# Nanobody edits at the surface of a DUF1285 protein

The target was a DUF1285 domain-containing protein from Caulobacteraceae, possibly represented here by a single domain. Its site comprised a loop at R27–P30, helical residues including H33, R67, S70 and T71, strand residues including L73–K75 and Y80, and neighbouring loops.

Target sequence: MTDQTSNGGLSAVAKAANQAAIQAPGRGLPPVHLWNPEHCGDIDIVIRRDGVWMHEGSPIGRKELVRLFSTVLRKDPDGYHLVTPVEKLKIAVEDL

Starting nanobody: EVQLVESGGGLVQAGGSLRLSCVASGITSFYLNTAWYRQPPGNERDWVATIAIRDPDYADSVKGRFTVSRDNAKNTLYLQMNSLEPEDTATYYCWDQVNGIWGQGTLVTVSS

Folding the sequences together gives this model.
Amino acid sequence: MTDQTSNGGLSAVAKAANQAAIQAPGRGLPPVHLWNPEHCGDIDIVIRRDGVWMHEGSPIGRKELVRLFSTVLRKDPDGYHLVTPVEKLKIAVEDL
Amino acid sequence: EVQLVESGGGLVQAGGSLRLSCVASGITSFYLNTAWYRQPPGNERDWVATIAIRDPDYADSVKGRFTVSRDNAKNTLYLQMNSLEPEDTATYYCWDQVNGIWGQGTLVTVSS
């Protein structure tokens, strides 16, 4: 019986993003461009051109969660990511 | 690449109003999360207001007086500033968090 289950879903990212937002200097947006987390991964999130955030093919309906995730969105040379102090998760953003 | 250009700054009397604009080019991420900051003379940049996909948020010092809005068709972020006070004097900057890009700034001077 193995317990190597990873649930790197929305809940874990939301917790990390919320902690980053609380600690942001100046009470503005988190300083995501200062963070260089060692752990990198992927999460099945797609931001459509109309601004709807999809997770695993379904709309994320909780607007508070979408707002929180948008505060940690970063574009790097290899694409868009949700970036927290502890990890960087690649996502997709539709062009146009 | 994304470029941000602010405009609309100027000299205004206390109690007056100004509307700042920030026009973005290179535009695929502008609507995701953008913000206004300001830098008073001799001070560091302070956060003013954020607009994400939908809901705006404001610093306490400007709540009720400033309104941020966005026109996605024009790739433009606006800051409507009402009831201006001399303490609002600053260079105002547009910030695109996703790309890590600042605009050049537009100076607002509020005289008493």
């Amino acid at each position: 019986m193995t317990d190597q289950t990873s649930n790197g879903g929305l809940s874990a990212v939301a917790k990390a993003a919320n902690q980053a937002a609380i600690q942001a200097p100046g009470r503005g947006l988190p300083p995501v461009h200062l963070w260089n987390p060692e752990h990198c991964g992927d999460i099945d999130i797609v931001i459509r051109r109309d601004g709807v955030w999809m997770h695993e093919g379904s709309p994320i309906g909780r607007k508070e969660l979408v707002r929180l995730f948008s505060t940690v969105l970063r574009k790097d040379p290899d694409g868009y990511h949700l970036v927290t102090p502890v990890e960087k998760l690649k996502i997709a953003v539709e062009d146009l | 690449e994304v470029q941000l250009v602010e405009s609309g700054g100027g000299l205004v009397q206390a109690g007056g109003s100004l509307r700042l604009s920030c026009v973005a080019s290179g535009i695929t991420s502008f609507y995701l999360n953008t913000a206004w900051y300001r830098q008073p003379p001799g001070n560091e940049r302070d956060w003013v207001a954020t607009i994400a996909i939908r809901d705006p948020d404001y610093a306490d010092s400007v709540k009720g007086r400033f309104t941020v809005s966005r026109d996605n068709a024009k790739n433009t972020l606006y800051l409507q500033m009402n009831s201006l006070e001399p303490e609002d004097t600053a260079t105002y900057y547009c910030w695109d968090q996703v790309n890590g890009i600042w605009g050049q700034g537009t100076l607002v001077t509020v005289s008493s």

All structures and binding effects were computed and would need confirming by experiment. Numbering is sequential along each chain rather than by an antibody scheme. Each mutant was built on the current lead, initially the starting nanobody, and compared with it.

## The CDR3 loop

The Q97N/N99H variant, edited twice in CDR3, looked like a better binder in the predictions. N97 kept hydrogen bonds to target H33 and the T71 backbone, but lost the bond to S70 and the packing against V32 and T71. H99 rested against target K75, which N99 had only grazed, and binder V98 gained contact with target R74. This added packing may have outweighed the losses. Both edits were carried forward.

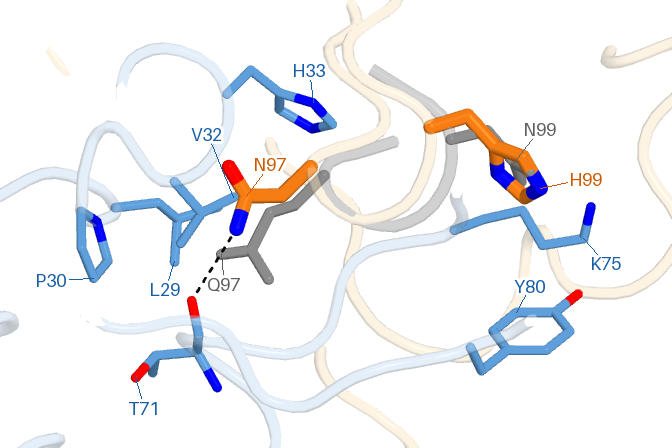
Q97N and N99H near target L29, H33, T71 and K75, with old side chains gray, new ones orange and target residues blue. The close-ups each come from a single predicted structure, whose polar contacts are dashed; the text goes by what most predictions agree on, which may be fewer bonds.

## CDR2 and the neighbouring loops

For R54G in CDR2, predicted binding was steady. R54 had no persistent contact, and glycine only brushed target R67. Binder D55 lost its salt bridge to R67, suggesting that this pairing was dispensable.

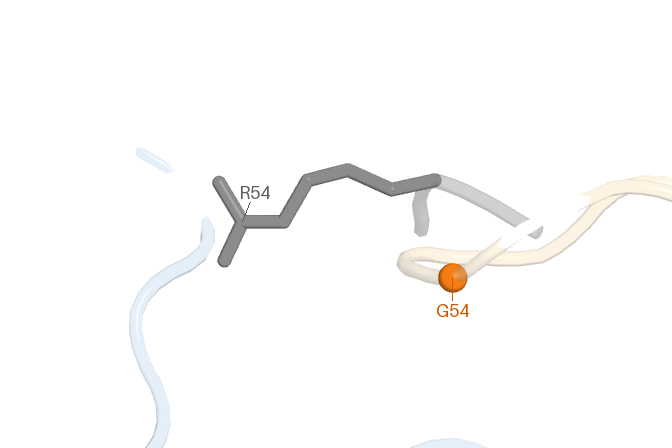
R54G, with the old binder overlaid on the new pose and no target residue near enough to draw.

When S29Y in CDR1 and I53S in CDR2 were introduced, modelled binding held steady. Neither residue at binder position 29 engaged the target consistently. S53 gave up the packing of isoleucine against target G51 and W53 and lay just within reach of S70, so that hydrophobic contact appeared to contribute little.

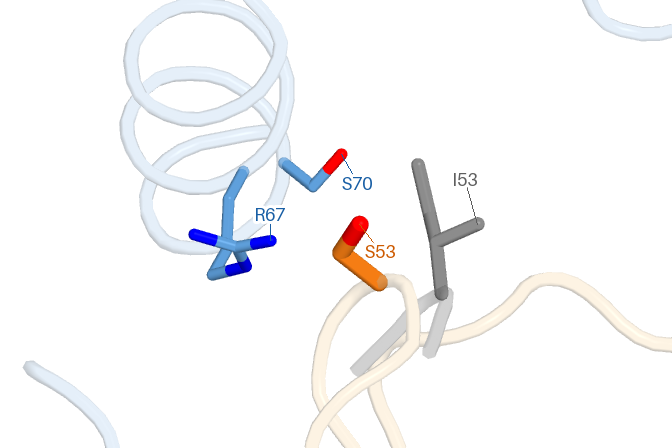
I53S near target R67 and S70, with the old binder overlaid on the new pose.

V98I in CDR3 was flagged as probably neutral for predicted affinity. The pose shifted, and packing against target K75 and the D55 bridge to target R67 were lost. Isoleucine nevertheless kept contact with target L73, R74 and Y80 and the backbone hydrogen bond to K75, suggesting that either branched side chain suited this strand. None of these neutral mutants was retained.

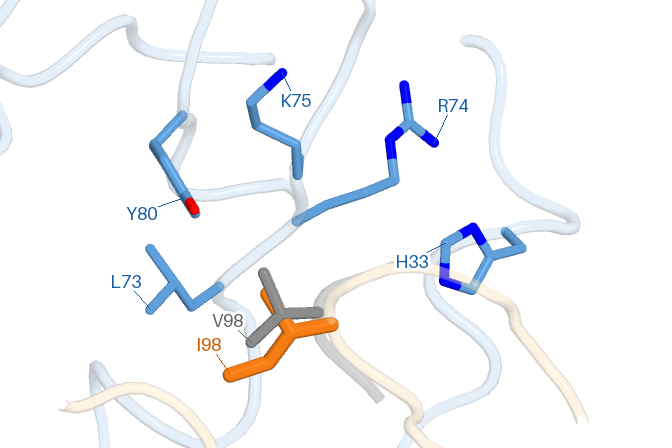
V98I beside target L73, R74, K75 and Y80.

## CDR3 near target T71 and H33

D55T in CDR2 with N97L in CDR3 left the predicted hold on the target far looser. No reliable pose emerged. Threonine could not replace the salt bridges from D55 to target K63 and R67, and leucine had no polar group to offer the target T71 backbone. Either loss could have contributed.

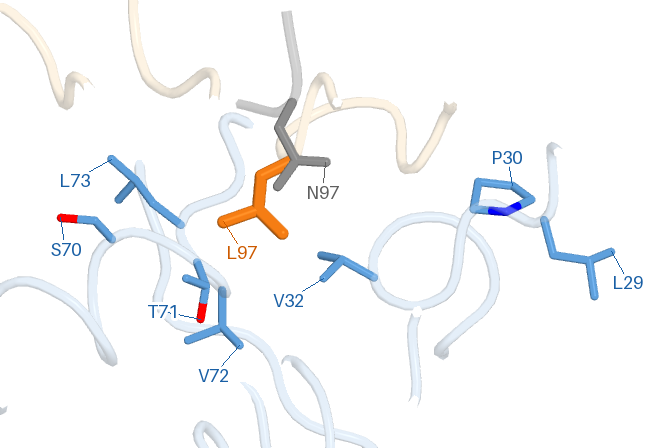
N97L near target L29, V32 and T71.

The Y31G/N97P variant, spanning CDR1 and CDR3, looked like a worse binder in the model. Its placement was uncertain. Y31 had lacked a stable contact, whereas N97 had bonded to target H33 and T71. Proline lacks both a backbone NH and a polar side chain and may have disrupted those bonds, although glycine could also have loosened CDR1.

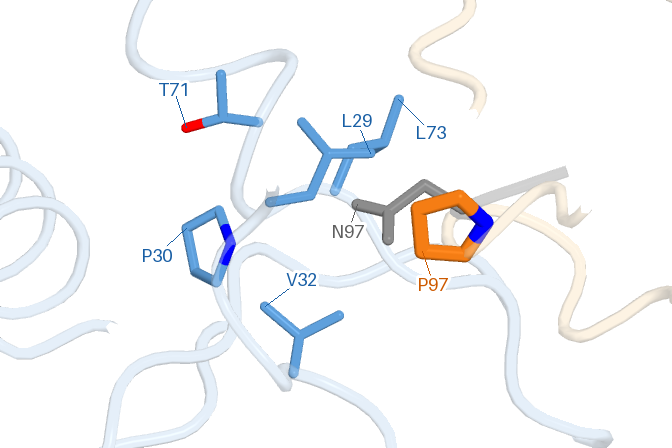
N97P near target L29, P30 and T71.

For S29E in CDR1 with G100L in CDR3, computed binding was much lower. The complex could not be modelled with confidence. S29 had no regular partner, but the G100 backbone had hydrogen-bonded to target H33, an approach that leucine may have obstructed.

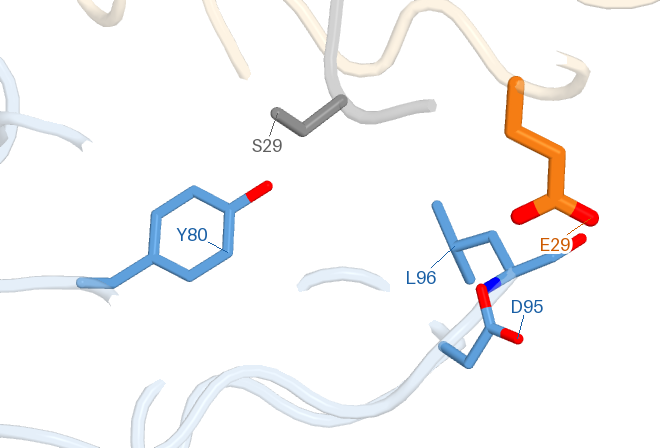
S29E near target Y80, D95 and L96, with the variant overlaid on the earlier design's pose.

When S29G and G100R were introduced at the same positions, predicted binding declined sharply. Again the pose was unresolved. Both mutants had replaced G100 with a large side chain, suggesting that the backbone bond to target H33 needed glycine's small size or flexibility, though neither isolated the edit.

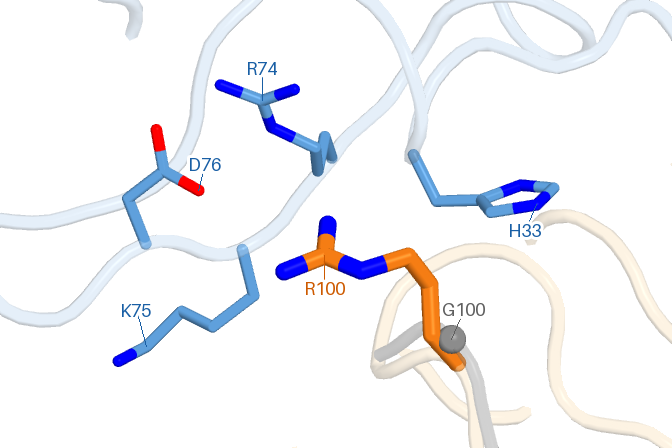
G100R near target H33, R74, K75 and D76.

## Around target L29 and S70

Y31R in CDR1 with T50H in CDR2 was flagged as making little difference to predicted affinity. R31 reached target L96, where tyrosine had made no lasting contact, and H50 lay against target L29 as threonine had. The added contact brought no evident net benefit, and the pair was not kept.

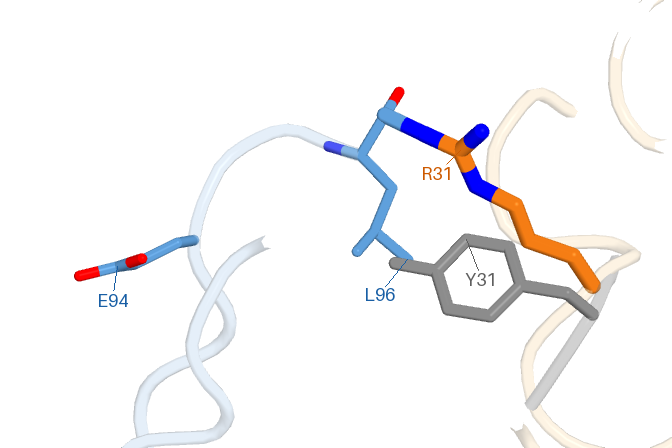
Y31R near target E94 and L96.

N97F alone left the modelled grip on the target far looser. No dependable pose remained. Asparagine had touched target L29 while bonding to the T71 backbone, and a bulky ring unable to make that bond was probably a poor substitute.

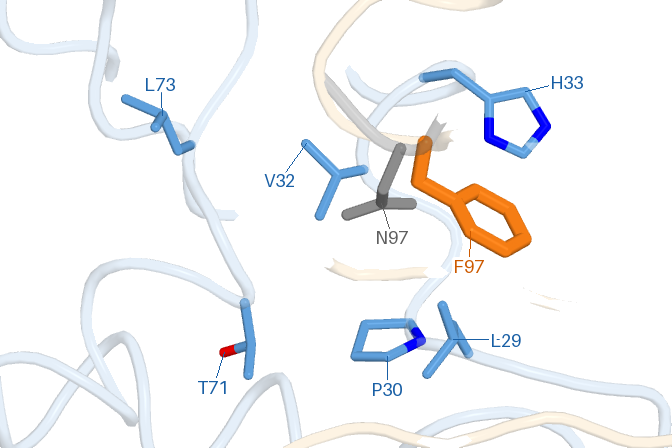
N97F near target L29, V32, H33 and T71.

The N33H/N97F variant looked like a far worse binder in the predictions. It too lacked a trustworthy pose. N33, in CDR1, had contacted target L29 and bonded to the S70 backbone. Because N97F was already damaging alone, the result said little about histidine at binder position 33.

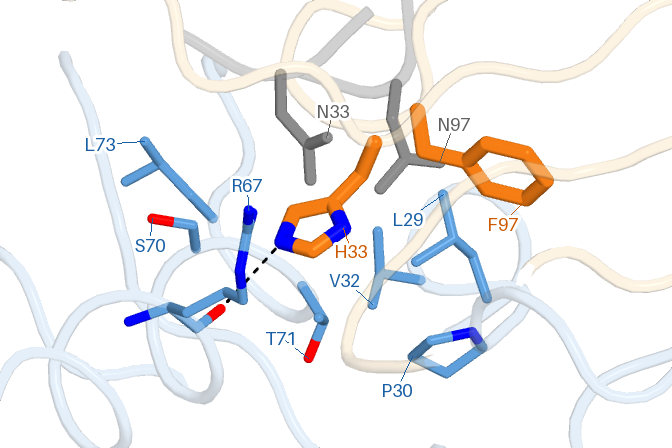
N97F and N33H near target L29, S70 and T71.

For L32M in CDR1 with D57E in CDR2, expected binding was steady. Methionine traded contact with target L73 for R67 and S70, while E57 lost the aspartate's salt bridge to R67 and only skimmed target R27 and G28. Binder N33 exchanged its bond to target S70 for packing against T71. These changes may have balanced, and the current lead stood.

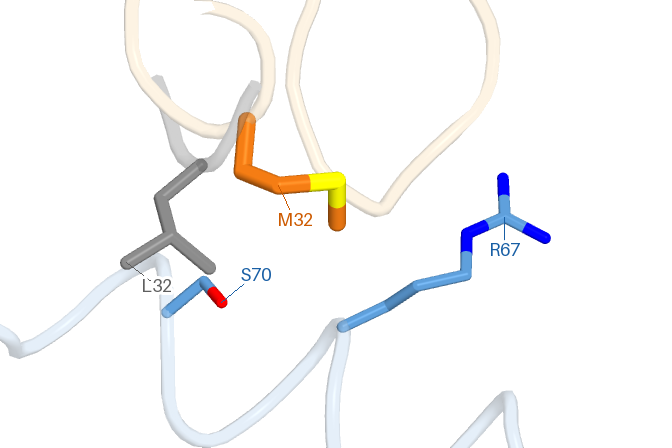
L32M near target R67 and S70, with the old binder overlaid on the new pose.

## CDR1 and CDR3 across the site

When S29D and N97H were introduced, predicted binding improved greatly. D29 packed against and hydrogen-bonded to target Y80, which binder L32 now also touched. H97 preserved the bonds to target H33 and T71 and added packing against V32 and T71. Unlike phenylalanine, histidine could plausibly fill this space while still donating a hydrogen bond. The contributions were not separated, and both edits entered the current lead.

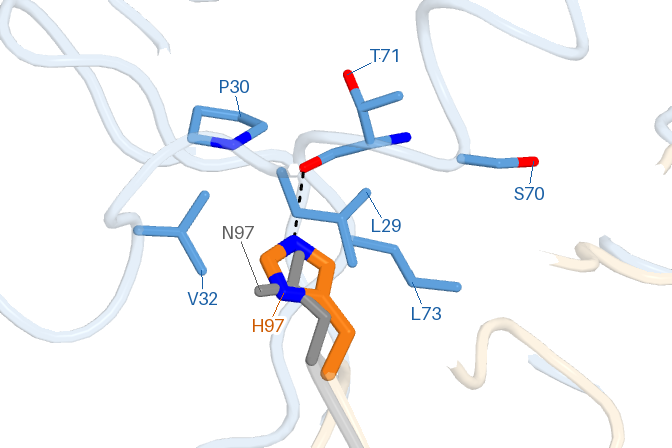
N97H near target L29, V32 and T71.

Y31R, now made alone, was flagged as a possible gain in predicted affinity. Y31 had rested on target L96 in this lead. Arginine kept that contact, packed against target R49 and bonded to the R48 and R49 backbone, while binder D29 moved from target Y80 to L96. Its long, hydrogen-donating side chain probably suited those backbone groups. The earlier neutral result could have reflected T50H or the different lead. Y31R was carried forward.

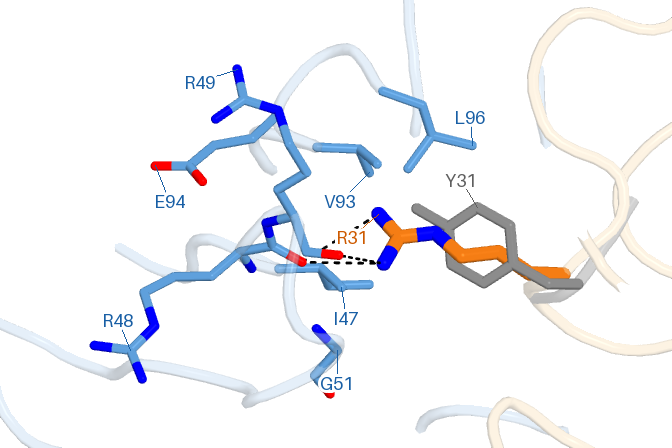
Y31R near target R48, R49 and L96.

D29N with H97N left the predicted hold looser. N29 left target L96 and bonded to Y80 and D95. N97 retained its hydrogen bonds and contact with target L29, but lost the packing against P30, V32 and T71. That loss may have outweighed the new bonds, though removing the charge of D29 could also have mattered.

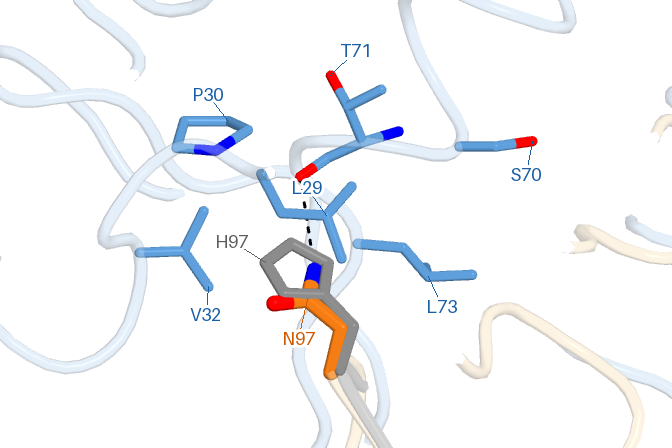
H97N near target L29, P30, V32 and T71.

The H97D variant looked like a far worse binder in the model. No credible pose was obtained. Aspartate lacked the ring that had packed against target L29, P30, V32 and T71, and its carboxylate could not donate a hydrogen bond to the T71 backbone, which probably explained why it fared worse than asparagine.

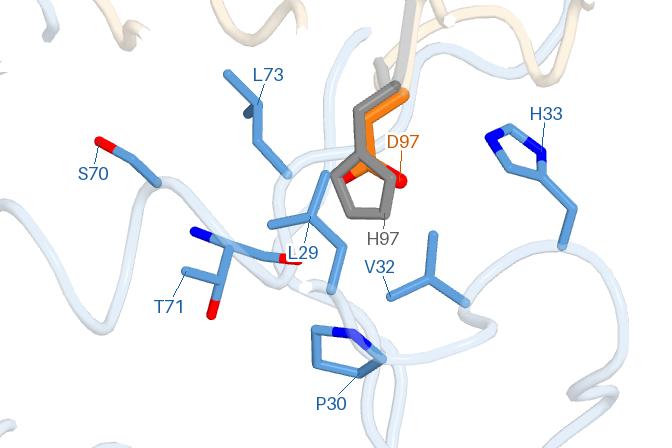
H97D near target L29, P30, V32 and T71.

## The whole interface

The best design carried S29D, Y31R, Q97H and N99H. It had a confidently modelled interface and was predicted to bind far better than the starting nanobody.

Final sequence: EVQLVESGGGLVQAGGSLRLSCVASGITDFRLNTAWYRQPPGNERDWVATIAIRDPDYADSVKGRFTVSRDNAKNTLYLQMNSLEPEDTATYYCWDHVHGIWGQGTLVTVSS

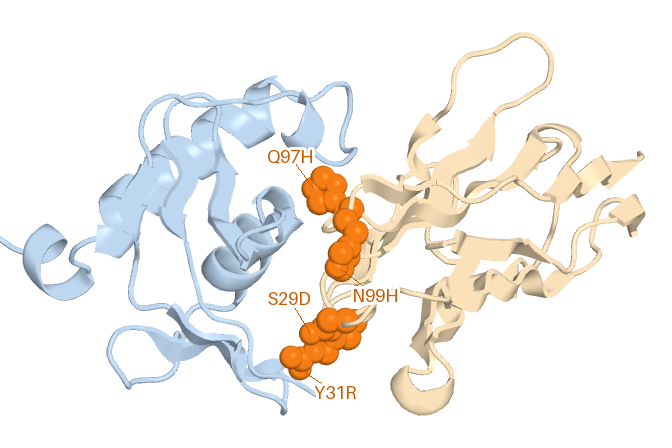
The final complex, with the target pale blue, the binder pale orange and side chains that differ from the start as orange spheres.

The predictions favored an interface centred on CDR3. Binder position 97 did best with an uncharged hydrogen-bond donor, particularly histidine, facing target L29–V32 and T71. Valine or isoleucine at 98 suited target L73–K75 and Y80, with H99 against K75 and G100 beside H33. In CDR1, the favored combination was R31 reaching the target R48–R49 backbone, D29 beside L96, and hydrophobic L32 against L73 and Y80. The tested CDR2 positions appeared more permissive, apart from the unresolved role of D55. The predictions argued against phenylalanine or aspartate at 97 and, less directly, against leucine or proline there and large side chains at 100.